# Side-chain swaps in a minibinder against an HD domain-containing protein

The site on this alphaproteobacterial HD domain-containing protein posed a mixed chemical problem: a binder had to cover nonpolar side chains while accommodating nearby carboxylates and exposed backbone groups, which are costly to strip of water. All structures and outcomes described here were predicted by a model, not measured.

Target sequence: MAEHSLLVEKIFTNLNPNIDAKWQLMALLHDAPEYVIGDMISPVKAAIGTGYEALDLRLTEAIHRRFGLPAQTPSLIKKAIKAADVISAWLEAVQIAGFSQDEANKYFGKHEAALLKQFDIKLRPPKPVREDFITRAAILCARLN

Starting 79-residue minibinder: WRRRRYRRFKRFFQLVMKRIRKRMKKDGLSDEYINQTMRDMQKLVDIFLDEVEDVDDEDEVQNAVRKLVRKLIRLAFRA

In silico complex, binder last:
């Protein structure tokens, strides 16, 4: 969970250099509702659409308010975070789950090879990952206006 | 033909879980953590196999596969 969130923010920032810290923090926090909702909903029910979209939105807005962010994510920022998330899914499928590039392209789209080469995922024990997440969040929070 | 789809998905996700297990070992995660992760992954796969039997729309099936792949990987990232 935390390692994935760090990866998405890293890709987001790579794709959007000089972007405001609040949008970087939104990217870092993008998956926090999934930690709660993911335990409540199966993969098939999530794929079919089960009505948890409203809960996801409410959790996102509450999390944003807790961090001093705008409650809502602007449409352009949502698209940019989604682009980073899809790239992270491709990288995770290939590097962690052992997918061929063709398999990953099928499920998660094609992406620029130069971009994909920049990220090397390491699976780490929980404590260092949580410490990195907290540290990154604190850095971004300190930059908010 | 649903039973053949069930067996195909079962084999596919067993392979995915095996690959993730190997990567967790390569990255030096403890056997205890890996074994718990594998049990949690198996539970999700079992739920998927049961629920996907009633889904006829191939686009919905593919989306469910994507979501399960992501959930299995996220269990390895559960830290």
């Amino acid at each position: 969970m935390a390692e994935h969130s760090l990866l998405v923010e890293k890709i987001f920032t790579n794709l959007n250099p000089n972007i405001d810290a609040k949008w970087q923090l939104m990217a870092l926090l993008h998956d926090a509702p999934e930690y709660v909702i993911g335990d409540m909903i199966s993969p098939v029910k999530a794929a079919i659409g089960t009505g948890y979209e409203a809960l996801d939105l409410r959790l996102t807005e509450a999390i944003h308010r807790r961090f001093g962010l705008p409650a809502q994510t602007p449409s352009l920022i949502k698209k940019a975070i989604k682009a980073a998330d899809v790239i992270s899914a491709w990288l995770e499928a290939v590097q962690i789950a052992g997918f061929s590039q063709d398999e990953a392209n099928k499920y998660f789209g094609k992406h620029e090879a130069a971009l994909l080469k920049q990220f090397d995922i390491k699976l780490r024990p929980p404590k260092p990952v949580r410490e990195d997440f907290i540290t990154r969040a604190a850095i971004l929070c300190a930059r908010l206006n | 033909w649903r039973r053949r789809r069930y067996r195909r998905f079962k084999r596919f996700f067993q392979l995915v879980m095996k690959r993730i297990r190997k990567r967790m070992k390569k990255d030096g995660l403890s056997d205890e953590y890996i074994n718990q992760t594998m049990r949690d992954m198996q539970k999700l796969v079992d739920i998927f196999l049961d629920e996907v039997e009633d889904v006829d729309d191939e686009d919905e099936v593919q989306n469910a596969v994507r979501k399960l792949v992501r959930k299995l990987i996220r269990l390895a990232f559960r830290a």

Binder helix 1 and the following loop lay against target residues Q95 to F99 and I121 to P125. Helix 2 met the target around S42 and V44, while helix 3 ran from target A47 past several acidic residues to the target's N terminus. Each variant carried swaps in the binder and was compared with the template, the best design up to that point.

## 1. L29D

Binder L29, in the loop after helix 1, rested against target L123, R124 and P125. With aspartate there, the variant ranked far worse. D29 made no lasting target contact, and binder R23 lost its hydrogen bond to the target I121 backbone. A short, charged side chain probably could not replace this nonpolar anchor.

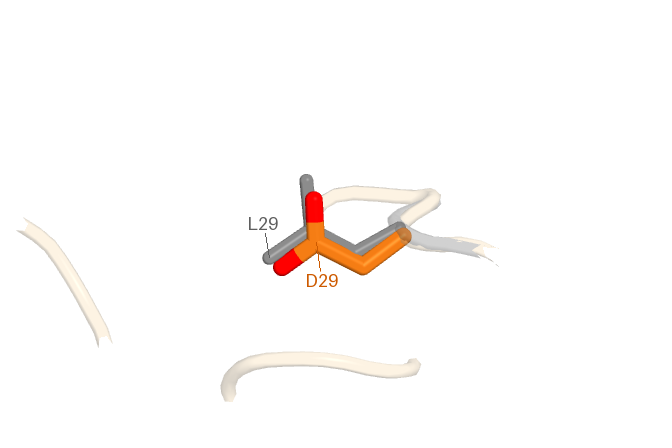
L29D, with the old binder laid onto the new pose, the old side chain gray and the new one orange; target residues, blue in close-ups, were too distant to draw. The close-ups each come from a single predicted structure, whose polar contacts are dashed; the text follows the consensus of the predictions, so the two can differ.

## 2. I47L

Binder I47 in helix 2 only grazed target S42 and was swapped for leucine. Predicted affinity hardly changed, and the template was kept. L47 packed against target S42, but this closer fit apparently added little.

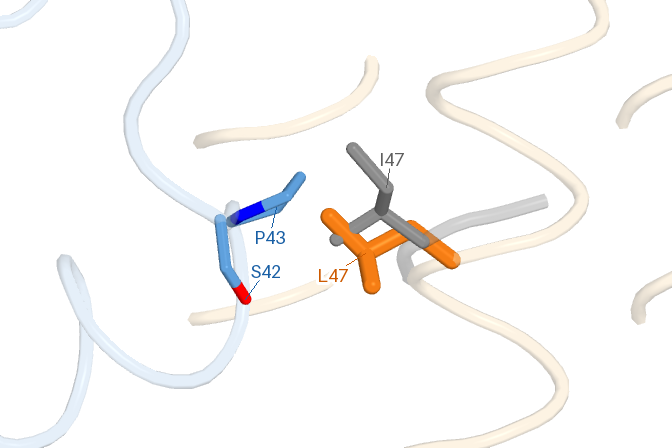
I47L beside target S42 and P43.

## 3. I73H

Histidine replaced binder I73, which sat in helix 3 against target E92, I96 and A97. The variant was far inferior by the score. It could not be placed reliably on the target, so its contacts were unknown. A polar ring plausibly suited this largely nonpolar patch less well than an aliphatic chain.

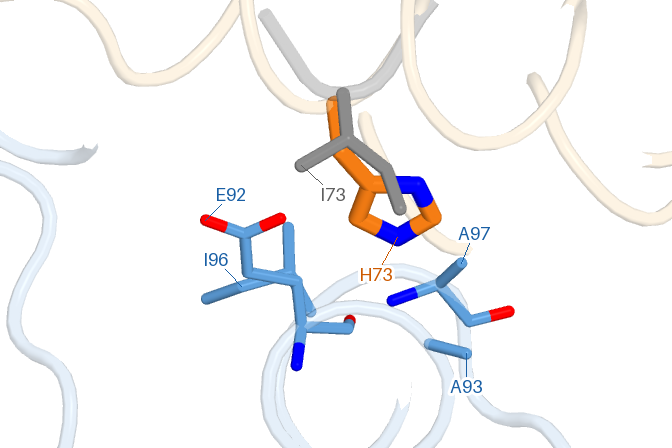
I73H laid onto the template's pose, with target E92, A93, I96 and A97.

## 4. D27Y

Binder D27 in helix 1 touched target L123 and hydrogen-bonded to its backbone. The swap to tyrosine was predicted to destabilize the complex greatly. Y27 kept the packing but not the hydrogen bond, the binder shifted, and its R23 lost the bond to target I121. The bulky ring may have disrupted a closely spaced set of backbone contacts.

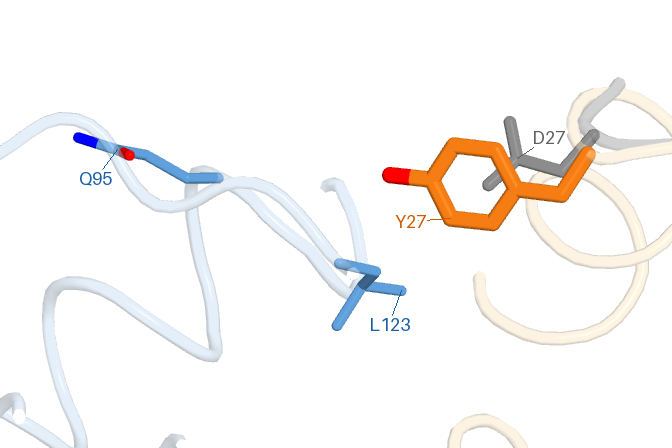
D27Y with target Q95 and L123, the old binder laid onto the new pose.

## 5. R74H

In helix 3, binder R74 hydrogen-bonded to target H4 and formed a salt bridge with target D31. A histidine variant ranked about level with the template and was not adopted. H74 packed against target H4 and hydrogen-bonded to target E92, which also gained a salt bridge from binder R70. These contacts may have offset the lost ones.

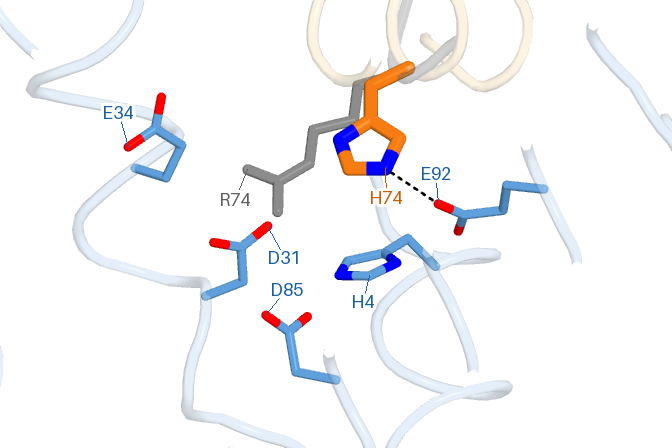
R74H among target H4, D31, E34, D85 and E92.

## 6. R70K

Binder R70 in helix 3 formed a salt bridge with target D85 and lay against target A89 and F108. Lysine was expected neither to help nor to hurt. K70 reproduced these contacts, suggesting that either long, positive side chain could serve. The template retained arginine.

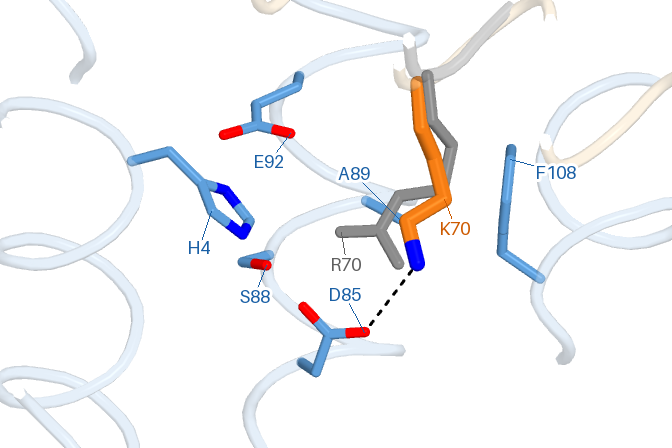
R70K with target H4, D85, S88, A89, E92 and F108.

## 7. R66A

Binder R66, which leaned from helix 3 onto target Y107 and F108, was shortened to alanine. The ranking barely moved, and the template stood. A66 still touched both aromatic residues, and binder Q62 gained contact with target K106. Arginine's charged end therefore seemed dispensable here.

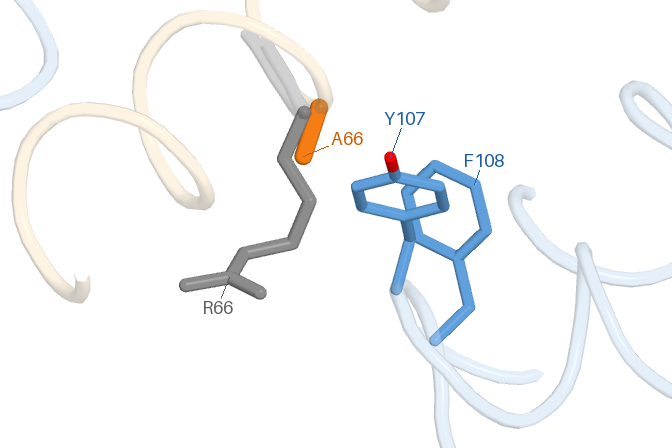
R66A next to target Y107 and F108.

## 8. K67G

This swap removed the side chain of binder K67, a helix 3 residue touching target A46 and A47. Predicted affinity stayed about the same, so lysine remained. G67 had no persistent target contact, while binder I47 gained one with target P43. The lysine's packing was probably minor or readily compensated.

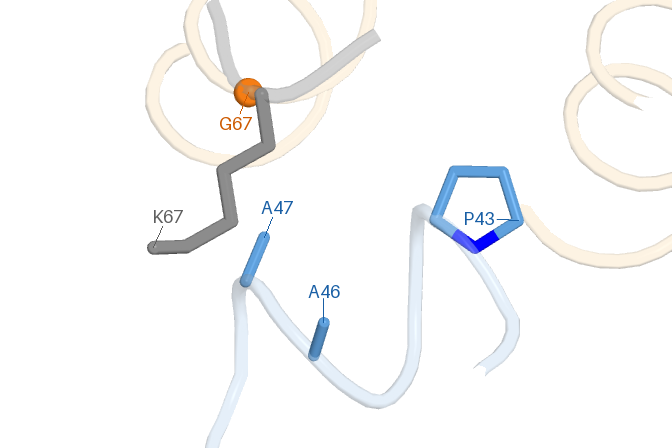
K67G near target P43, A46 and A47.

## 9. E51D and L68I

Binder E51 in helix 2 hydrogen-bonded to S42, packed against V44 and formed a salt bridge with K45 of the target; binder L68 in helix 3 touched target P43. With aspartate and isoleucine in their places, predicted affinity decreased. D51 lost the salt bridge but kept its other contacts, and I68 still met target P43. The shorter acid may have lacked reach, although neither swap was tested alone.

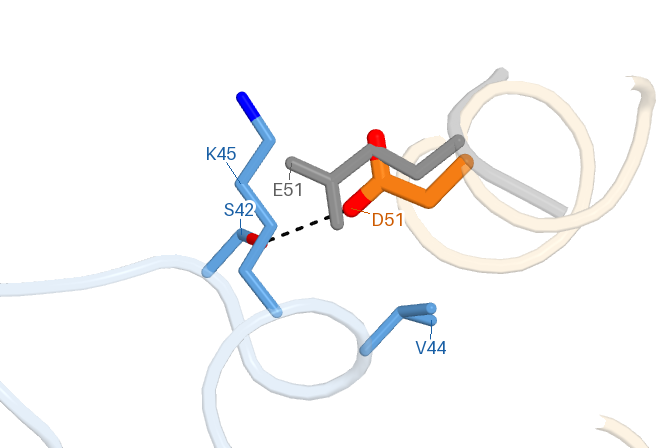
E51D with target S42, V44 and K45.

## 10. N63I

Binder N63 in helix 3 touched target A47 and hydrogen-bonded to its backbone. An isoleucine variant was comparable by the score and was set aside. I63 kept only the packing, which suggested that the hydrogen bond contributed little.

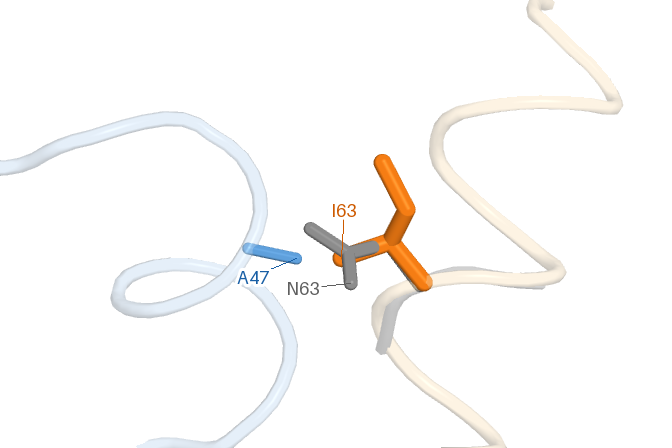
N63I beside target A47.

## 11. K71L and R74E

Leucine replaced binder K71 in helix 3, which had paired with E34, hydrogen-bonded to the G38 backbone and touched P43 of the target. Glutamate replaced binder R74, the partner of target H4 and D31. Together, the swaps were expected to hurt severely, and no dependable pose emerged. Since histidine had been tolerated at position 74, repulsion between E74 and the target's acids was a likelier cause than loss of arginine alone, though K71L may have contributed.

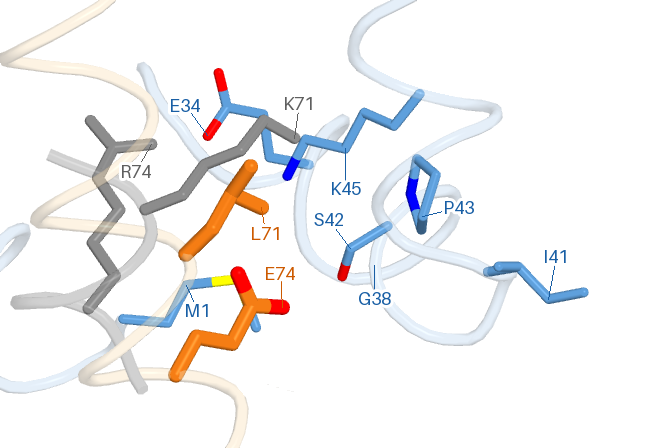
K71L and R74E with target M1, E34, G38, I41, S42, P43 and K45.

## 12. E51I and N63L

Nonpolar residues replaced binder E51, which engaged target S42, V44 and K45, and binder N63, which engaged target A47. The variant ranked worse. Neither new residue held a target contact, and binder F48 and A64 came away from target V44. Given the tolerance of N63I, losing the glutamate was the likelier cause, but it was not isolated.

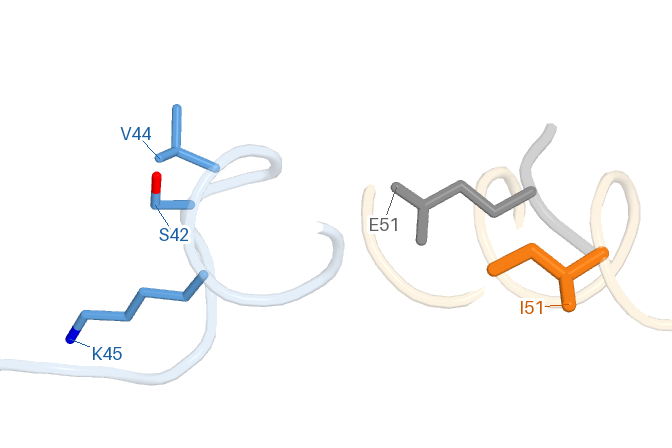
E51I with target S42, V44 and K45.

## 13. K71Q

Binder K71, in contact with target E34, G38 and P43, became glutamine. Predicted affinity was essentially unchanged, as was the template. Q71 hydrogen-bonded to the target I41 backbone and still touched target P43. Binder R74 took over the salt bridge to target E34, perhaps covering for the missing charge.

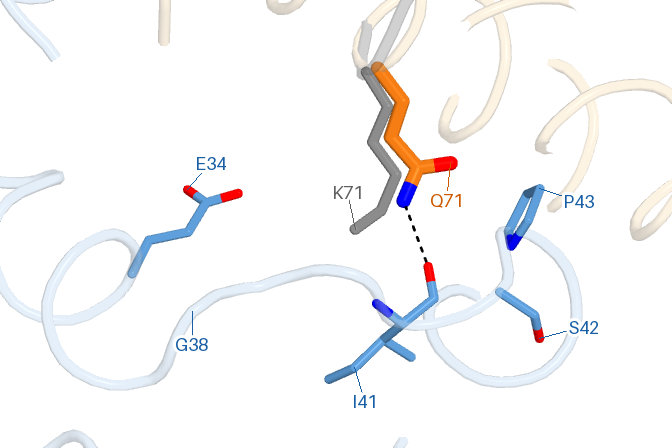
K71Q among target E34, G38, I41, S42 and P43.

## 14. R23L and L68M

Binder R23 in helix 1 touched target I96 and hydrogen-bonded to the backbone of target Q95 and I121; binder L68 lay against target P43. Swapping them for leucine and methionine sharply decreased predicted affinity. The pose was too uncertain to assign contacts. Leucine's side chain cannot donate hydrogen bonds, which offered one explanation, but a cost from L68M could not be excluded.

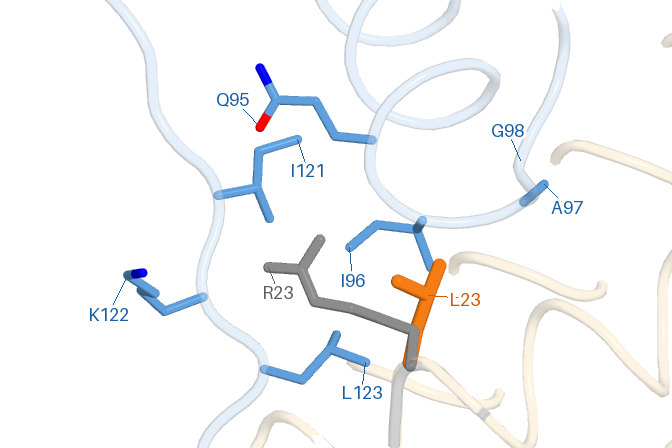
R23L laid onto the template's pose, with target Q95 to G98 and I121 to L123.

## 15. R23H and D27K

Binder R23 and D27, which hydrogen-bonded to the target backbone at Q95, I121 and L123, became histidine and lysine. This variant ranked far worse. H23 bonded instead to the target I96 backbone and packed against target I96 and A97, while K27 scarcely reached target L123. Binder L29 also lost contact with target L123. A loosened hold on this target loop probably mattered, though the swaps' shares were unresolved.

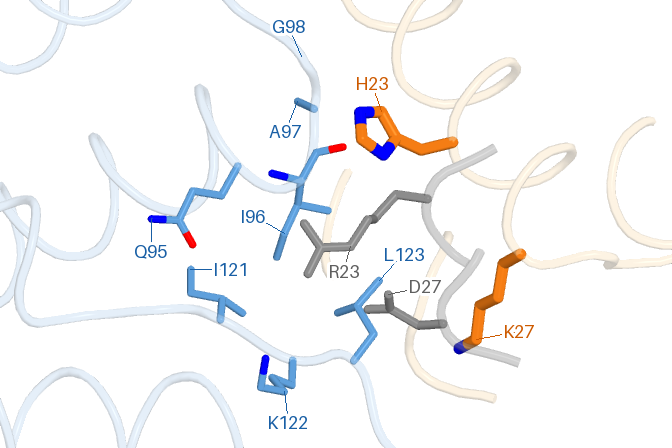
R23H and D27K with target Q95 to G98 and I121 to L123.

## 16. R23K

Lysine replaced binder R23, the partner of target Q95, I96 and I121. Predicted affinity increased, and the variant became the template. K23 gave up the bond to target Q95, kept the I121 backbone bond and I96 packing, and added contact with target L123. Binder D27 now touched target K122, and binder F77 touched target I96. The slimmer lysine may have fitted more closely while still donating a hydrogen bond.

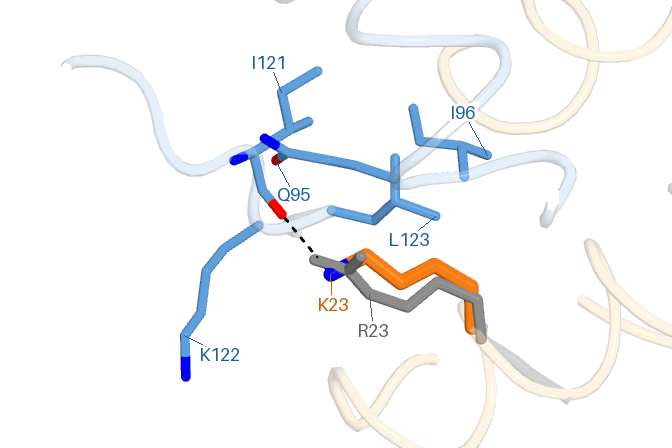
R23K with target Q95, I96, I121, K122 and L123.

## 17. L44K and F77M

Binder L44 in helix 2 had no lasting target contact. Binder F77 in helix 3 packed against target E3, H4, E92, I96, I121 and L123, and its backbone bonded to that of target M1. With lysine and methionine at these positions, the variant was superior by the score, and both swaps joined R23K in the template. K44 formed a salt bridge with target D39, while M77 kept the ring's former partners except target I121 and L123, along with the backbone bond. The new charge pair, methionine's flexibility or both could have explained the gain.

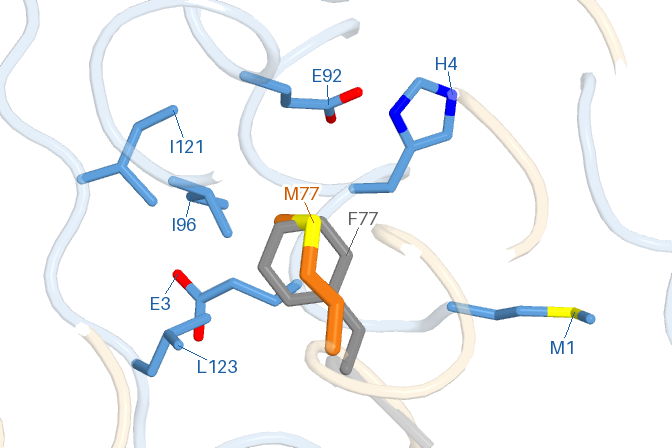
F77M with target M1, E3, H4, E92, I96, I121 and L123.

## 18. E60K

Binder E60 in helix 3 touched target I48. Reversing its charge left the ranking much the same, and the swap was not kept. K60 still met target I48, and binder R66 gained a hydrogen bond to the target Y107 backbone. The contact at position 60 probably depended on the carbon chain more than the charge.

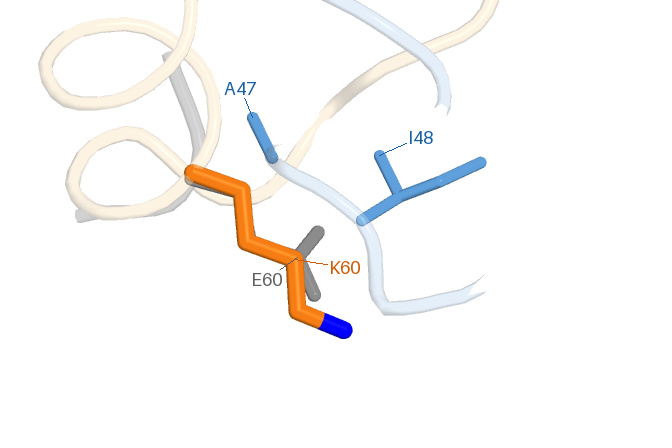
E60K near target A47 and I48.

## 19. I47Q

Glutamine replaced binder I47, which only brushed target S42. The swap was predicted neither to stabilize nor to destabilize the complex appreciably, so the template stood. Q47 packed against target S42, but binder E51 lost its packing and salt bridge with target K45. Gain and loss may have cancelled.

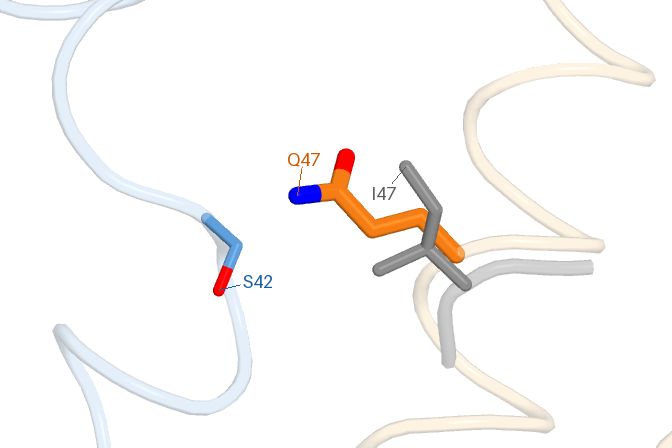
I47Q beside target S42.

## The best design and what the predictions favored

The best design was variant 17, which carried R23K, L44K and F77M. It ranked better than the starting binder, and its interface was predicted with confidence.

Final sequence: WRRRRYRRFKRFFQLVMKRIRKKMKKDGLSDEYINQTMRDMQKKVDIFLDEVEDVDDEDEVQNAVRKLVRKLIRLAMRA

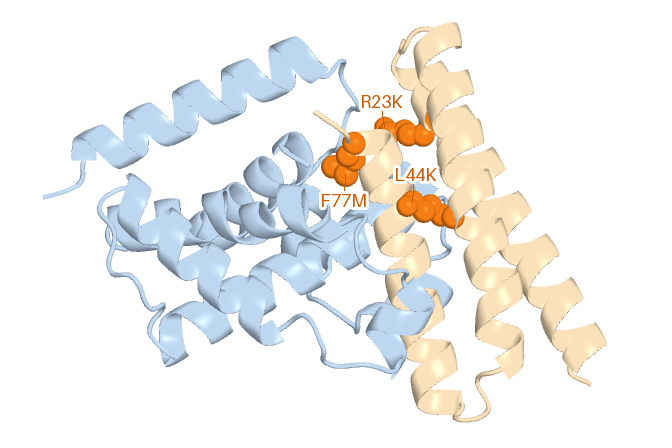
The final complex, with the target pale blue, the binder pale orange and the side chains changed by R23K, L44K and F77M as orange spheres.

The predictions favored nonpolar anchors at binder positions 29 and 73: leucine against target L123 to P125, and isoleucine against target I96 and A97. Beside them, they favored side chains that hydrogen-bonded to the target backbone, with lysine preferred to arginine at 23 and aspartate strongly preferred to tyrosine at 27.

Facing the target's acids, positive or neutral polar binder residues were accepted: arginine or lysine at 70, lysine or glutamine at 71, and arginine or histidine at 74, with each alternative tested singly. Evidence from paired swaps alone supported glutamate at 51, within reach of target K45, and lysine at 44, facing target D39, together with methionine at 77. Binder positions 47, 60, 63, 66 and 67 tolerated the single swaps tried.

The predictions argued against an acid at binder position 29, a polar ring at 73 and a bulky ring at 27. Less certainly, because those swaps came in pairs, they also disfavored leucine or histidine at 23, a shorter or nonpolar residue at 51, and leucine at 71 combined with an acid at 74.